Antibody variants against a cyanobacterial NIL domain-containing protein

The surface covered by the antibody Fv on its target, a NIL domain-containing protein from Cyanophyceae, comprised a patch of strands, the side of a helix and the C-terminal tail of the sequence shown.

Target sequence: MTDNTLTEKRIRVRIPKDYHQEPVISRLVSDYGLTVNITAALLAANAVGDGWFDLRLQGTETQIQNGLTYLHDLELEVWDENKTSDW

Starting design: VH: QVQLVQSGAEVKKPGSSVKVSCKASGGSFKNVEYSWVRQAPGQGLEYLGWILAYFGETKYNEKFKGRVTITADKSTSTAYMELSSLRSEDTAVYYCARRRVIYQLKEHAKLYWGQGTMVTVSS VL: DVVMTQSPLSLPVTLGQPASISCRSSQSVVDSKGDTYLYWFQQRPGQSPRRLIYKASNRSSGVPDRFSGSGSGTDFTLKISRVEAEDVGVYYCMQTLHFPPTFGQGTKLEIK

Predicted complex (target, then binder):
Amino acid sequence: MTDNTLTEKRIRVRIPKDYHQEPVISRLVSDYGLTVNITAALLAANAVGDGWFDLRLQGTETQIQNGLTYLHDLELEVWDENKTSDW
Amino acid sequence: QVQLVQSGAEVKKPGSSVKVSCKASGGSFKNVEYSWVRQAPGQGLEYLGWILAYFGETKYNEKFKGRVTITADKSTSTAYMELSSLRSEDTAVYYCARRRVIYQLKEHAKLYWGQGTMVTVSS
Amino acid sequence: DVVMTQSPLSLPVTLGQPASISCRSSQSVVDSKGDTYLYWFQQRPGQSPRRLIYKASNRSSGVPDRFSGSGSGTDFTLKISRVEAEDVGVYYCMQTLHFPPTFGQGTKLEIK
Repeated sequence: MTDNTLTEKRIRVRIPKDYHQEPVISRLVSDYGLTVNITAALLAANAVGDGWFDLRLQGTETQIQNGLTYLHDLELEVWDENKTSDW
Repeated sequence: QVQLVQSGAEVKKPGSSVKVSCKASGGSFKNVEYSWVRQAPGQGLEYLGWILAYFGETKYNEKFKGRVTITADKSTSTAYMELSSLRSEDTAVYYCARRRVIYQLKEHAKLYWGQGTMVTVSS
Repeated sequence: DVVMTQSPLSLPVTLGQPASISCRSSQSVVDSKGDTYLYWFQQRPGQSPRRLIYKASNRSSGVPDRFSGSGSGTDFTLKISRVEAEDVGVYYCMQTLHFPPTFGQGTKLEIK
């Protein structure tokens, strides 16, 4: 909790089309204090299925980590852009 | 357990193109990256590029100047690498490699390799 | 591109003796969070590469504990505490922090 520097992280998250129990993006803002920019979305307007969101999360490192833990606890599929370097 | 099986050896003439396939068996893998690496006879390893299979997003080694195209077919769990304007220097074994690219708290992803595909460019 | 330089390029070793392979990168392969994007691969004759070490010092699953990696910044070492006949092959270091990923030239390990 000692780092107040604002930073950002880009992720992609799959939110199933039938996922009605939780307003995930809204919660990231309201409960975790993040600024969330939706930089891309792939929605099922043509019956393709689930929604995929390219999100830019802005906040302190602690706020971002708490938000990522929230998404993990919901068992949502989250792609971390930096993982393409992890061999 | 995932297996990667690549298409068979090819002999090509200079100036033509080759398309190598890499089929994955096992698992549903929406969150995977395929990478392509080649190895000329008696030489070291050279990276070609990657694809994020679900999204179709790619990144290429600029050495190949737009000659390489990597694609994936989600319905068949198959990645492809196409190399155009072939030269004798492109003679190599071409490998695909696959791993998950997902946020995880503690696990390091397993890395799977195909068996390699020999491409020979000869007049 | 980041140049990865291995030494030695040829490494004849007596069975049961230790072996050591050096890898130097032309740029740091450590990111701002302190993670090191340095990897070691083994390629046995006629086979695909196999990851031995990830993130400089972590042994991949199924890799014998006689293999170890160390180093930081730009200087890295792969050690084999007691070489066995099955260790014959070529060893490559690889960096993935700076695109494109690049490999060292390879070190051919042979039994004397």

All structures and binding outcomes were computational predictions from a modelled interface, and none was measured. Each design was made from, and compared with, the best so far, called the baseline. Numbering ran sequentially along each chain, without an antibody numbering scheme.

1. Heavy-chain N to L at position 31, E to D at 57 and R to K at 99 together seemed to help predicted binding, and became the baseline. Where asparagine had met only target W79, leucine also reached W52 and E77, plausibly suiting this largely aromatic patch. Aspartate kept the salt bridge to target R12, and lysine kept the hydrogen bonds to the target backbone at K83, T84 and D86.

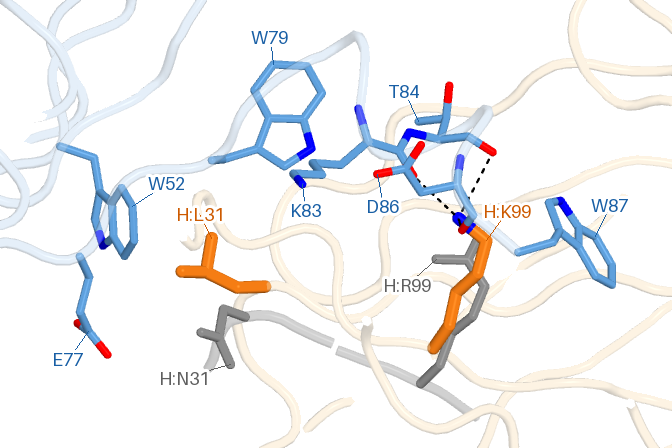
Heavy-chain R to K at 99 and N to L at 31, with old side chains gray, new ones orange, and target residues including W52, W79 and D86 blue. In every panel, a dashed line is a polar contact in that particular model; the text counts only contacts that most of the models share.

2. Heavy-chain K to T at position 30 and L to P at 105 gave better predicted binding than the baseline and were carried forward. Threonine only grazed target E77, but removed a positive charge near target R14, possibly easing repulsion. Proline lay against target H72 as leucine had, and may have stiffened CDR-H3.

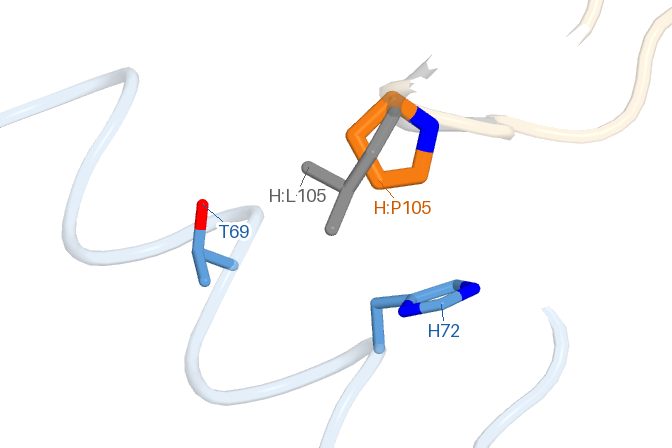
Heavy-chain L to P at 105, beside target T69 and H72.

3. Heavy-chain Q to F at position 104 and H to P at 108 weakened predicted affinity and were dropped. Glutamine's hydrogen bond to target H72 gave way to a glancing contact with K83. Histidine had rested on target D86 and W87 and bonded to the W87 backbone, whereas proline, which cannot donate a hydrogen bond, made no lasting contact.

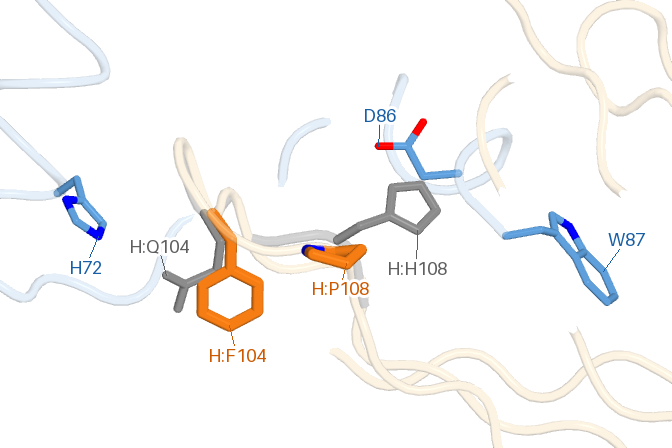
Heavy-chain Q to F at 104 and H to P at 108, with target H72, D86 and W87.

4. Heavy-chain F to L at position 55 with L to G at 111 was computed to be an affinity-reducing change, so the baseline stood. The new leucine retained target R12 and W52 but not L42, and glycine gave up the contact with target W87. Hydrogen bonds from heavy-chain H108 and light-chain Y39 were also lost, suggesting a looser pocket around the tail.

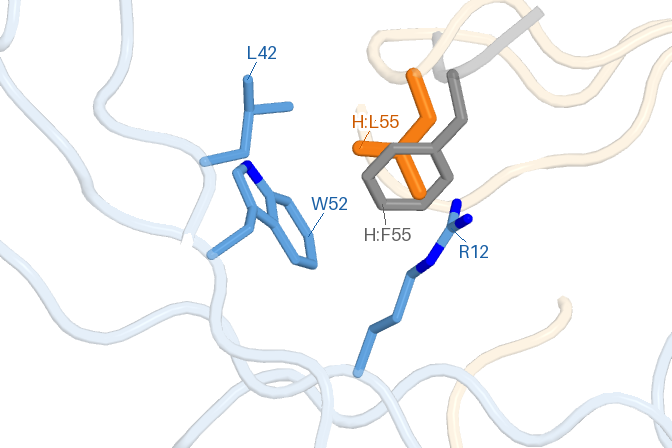
Heavy-chain F to L at 55, with target R12, L42 and W52.

5. With heavy-chain F to Y at position 55 and light-chain Y to L at 39, modelled binding appeared diminished, and neither edit was kept. The new tyrosine met target R12 and W52 but lost L42. Leucine still touched target W87 but, lacking a hydroxyl, could not reproduce the hydrogen bonds to the S85 and W87 backbone.

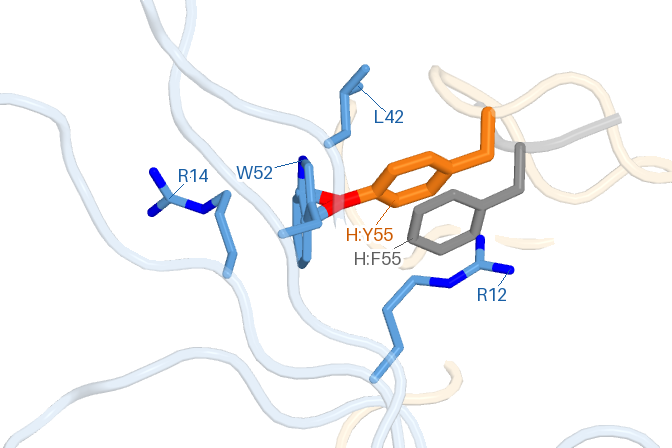
Heavy-chain F to Y at 55, with target R12, R14, L42 and W52.

6. Heavy-chain L to G at position 52 and Y to F at 54 seemed to hurt predicted binding and were set aside. Glycine lost leucine's packing against target W79, while phenylalanine preserved the ring contact with target W52. The missing leucine side chain was a plausible cause, although the edits were not separated.

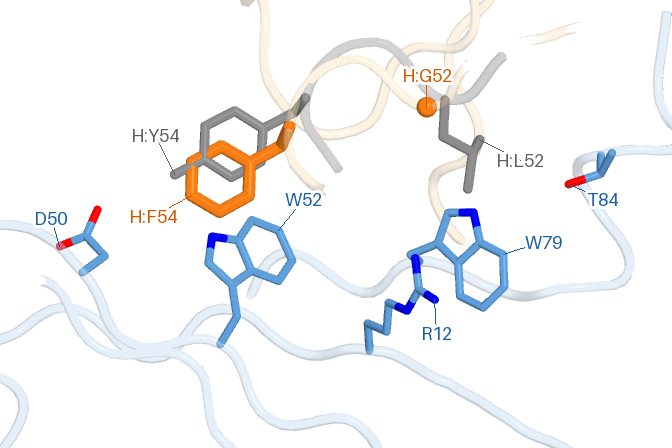
Heavy-chain Y to F at 54 and L to G at 52, near target D50, W52 and W79.

7. Heavy-chain S to F at position 35 and K to L at 99 gave worse predicted binding than the baseline, which was retained. Both positions still touched target W87, but leucine lacked lysine's hydrogen bonds to the tail backbone. Target W87 also exchanged heavy-chain A97 and L111 for light-chain F41 and P101 as neighbours, perhaps displaced by the bulky phenylalanine.

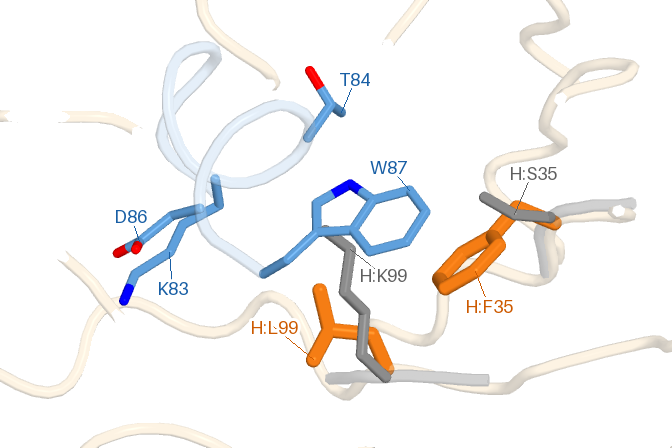
Heavy-chain K to L at 99 and S to F at 35, with target K83, T84, D86 and W87.

8. Heavy-chain P to N at position 105 and light-chain T to N at 96 greatly weakened predicted affinity and were discarded. The heavy-chain edit lost the contact with target H72. The light-chain asparagine kept its bonds to target S85 and added one to the T84 backbone, but no longer met W87. Heavy-chain K99 meanwhile lost its own bond to target T84, so the new bond may have been merely an exchange.

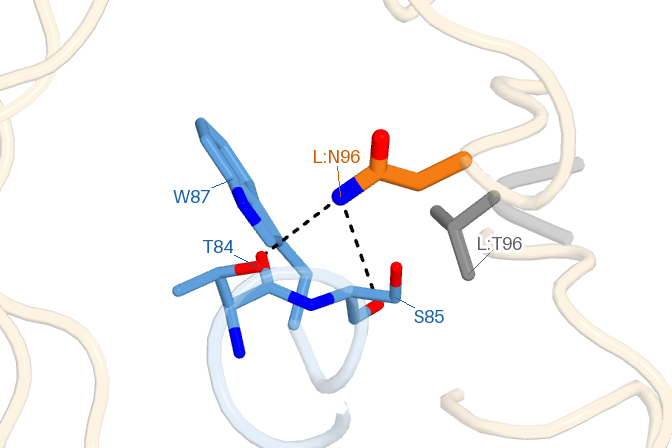
Light-chain T to N at 96, with target T84, S85 and W87.

9. Heavy-chain L to N at position 31 and I to D at 102, with light-chain K to E at 33, formed an affinity-reducing change in the model and were not adopted. Asparagine kept target W52 but lost E77 and W79. Aspartate traded isoleucine's packing on target E77 for marginal contacts. Glutamate replaced a salt bridge to target E61 with a pairing of negative charges.

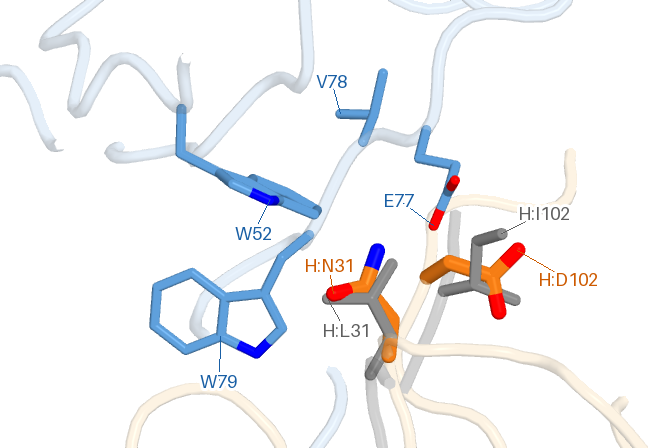
Heavy-chain L to N at 31 and I to D at 102, with target W52, E77, V78 and W79.

10. With heavy-chain E to T at position 33, I to D at 102 and L to R at 111, predicted binding appeared essentially unaffected, and the baseline remained. Threonine scarcely reached target T84, and aspartate gave up target E77. Arginine kept the packing on target W87 and bonded to the D86 backbone, while heavy-chain K99 lost its bonds to target K83 and T84. Gains and losses may have cancelled.

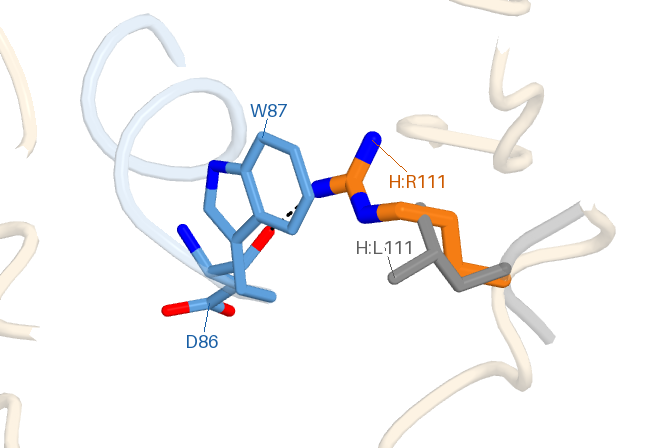
Heavy-chain L to R at 111, with target D86 and W87.

11. Heavy-chain K to R at position 99 and light-chain K to D at 33 together seemed to matter little for predicted binding and were not carried forward. Arginine bonded to the same target backbone positions as lysine, suggesting that either could serve. Aspartate lost the salt bridge to target E61, but also removed a positive charge near target K9, which may have compensated.

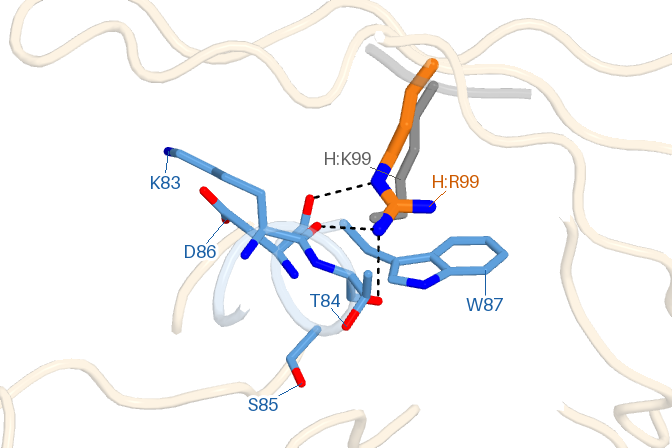
Heavy-chain K to R at 99, with target K83 through W87.

12. Heavy-chain I to D at position 102 and Y to F at 103 gave better predicted binding than the baseline and replaced it. Phenylalanine kept tyrosine's contacts with target L68, H72 and V78 and the main-chain hydrogen bond to V78, while exchanging D80 for T69. A less polar ring may have suited this partly hydrophobic surface. Aspartate left target E77 and only brushed V78 and K83. Having also appeared in worse and equivalent designs, it had no clear effect of its own.

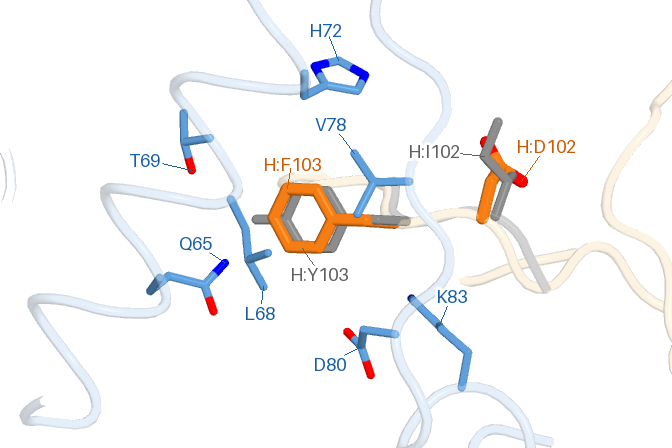
Heavy-chain Y to F at 103 and I to D at 102, near target L68, T69, H72 and V78.

13. Heavy-chain Y to K at position 54 and P to L at 105 weakened predicted affinity and were dropped. Tyrosine had hydrogen-bonded to target D50 and W52. Lysine formed a salt bridge with the former and still touched the latter, but perhaps fitted less well than a ring. Leucine preserved the contact with target H72, while light-chain K33 lost its salt bridge to target E61.

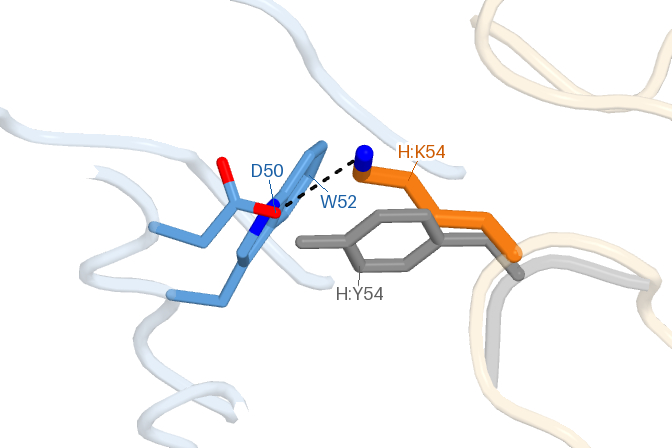
Heavy-chain Y to K at 54, with target D50 and W52.

14. Heavy-chain T to R at position 30 and H to P at 108, with light-chain K to E at 33, were predicted to be affinity-reducing, and the baseline stood. Arginine replaced a hydrogen bond to target E77 with salt bridges to D50 and E77, but lay near the positive R14. Proline again lost target D86 and W87, and glutamate again faced target E61. These costs apparently outweighed any gain from the bridges.

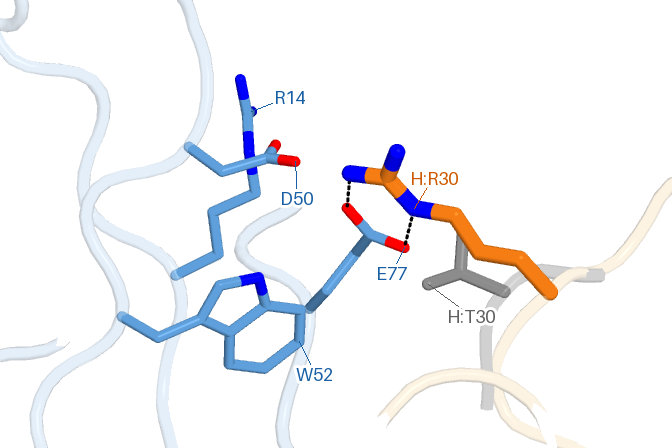
Heavy-chain T to R at 30, with target R14, D50, W52 and E77.

15. With heavy-chain F to K at position 55 and F to L at 103, predicted binding appeared sharply diminished, and the design was discarded. The first ring had covered target R12, W52 and W79, and the second L68, T69, H72 and V78. The new complex could not be modelled reliably, so no new contacts were available to explain the loss.

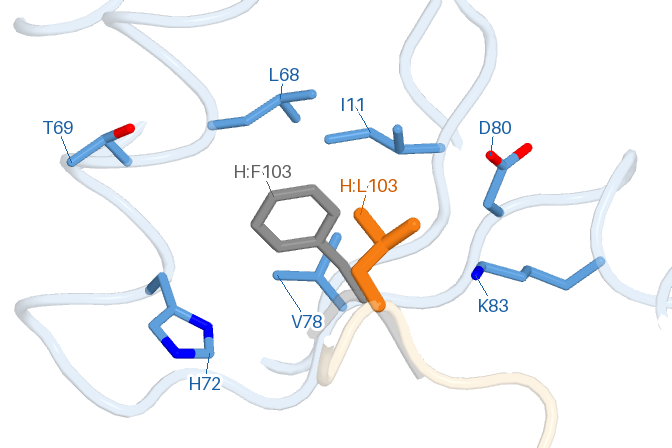
Heavy-chain F to L at 103, with target residues including L68, T69, H72 and V78.

Design 12 was the best overall, with a confidently modelled interface and far better predicted binding than the start. Its edits all lay in the heavy chain: K to T at position 30, N to L at 31, E to D at 57, R to K at 99, I to D at 102, Y to F at 103 and L to P at 105.

Final design: VH: QVQLVQSGAEVKKPGSSVKVSCKASGGSFTLVEYSWVRQAPGQGLEYLGWILAYFGDTKYNEKFKGRVTITADKSTSTAYMELSSLRSEDTAVYYCARKRVDFQPKEHAKLYWGQGTMVTVSS VL: DVVMTQSPLSLPVTLGQPASISCRSSQSVVDSKGDTYLYWFQQRPGQSPRRLIYKASNRSSGVPDRFSGSGSGTDFTLKISRVEAEDVGVYYCMQTLHFPPTFGQGTKLEIK

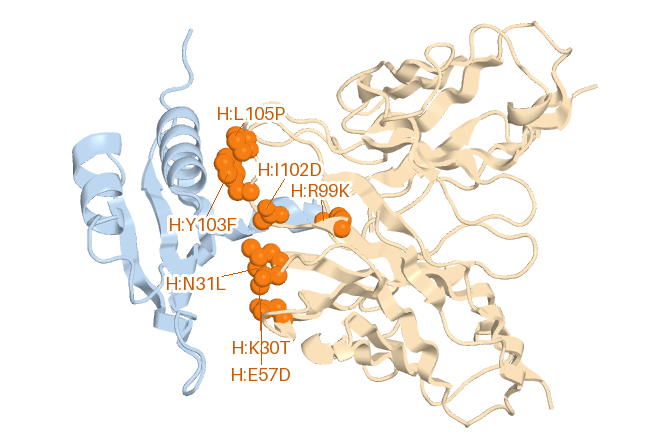
The whole final complex, with the target pale blue, the binder pale orange and side chains differing from the start as orange spheres.

Because edits always came in groups, the preferences at single positions remained inferences. At the target's tail, the predictions favored a pocket enclosing W87, with a small residue at heavy-chain 35 and a substantial one at heavy-chain 111. They also favored hydrogen bonds to the tail backbone from lysine or arginine at heavy-chain 99, from heavy-chain H108, and from light-chain Y39 and T96. Over target W52 and W79, they favored leucines at heavy-chain 31 and 52 and aromatic rings at heavy-chain 54 and 55, flanked by an acid at heavy-chain 57 facing target R12 and a neutral residue at heavy-chain 30. Against the target helix, they favored heavy-chain F103 and P105.

The predictions disfavored designs that cut packing side chains to glycine, removed hydrogen-bond donors from around the tail, crowded its pocket or replaced contacting rings with lysine. Designs that placed like charges beside target R14 or E61 also fared worse, and a new salt bridge did not ensure better predicted binding.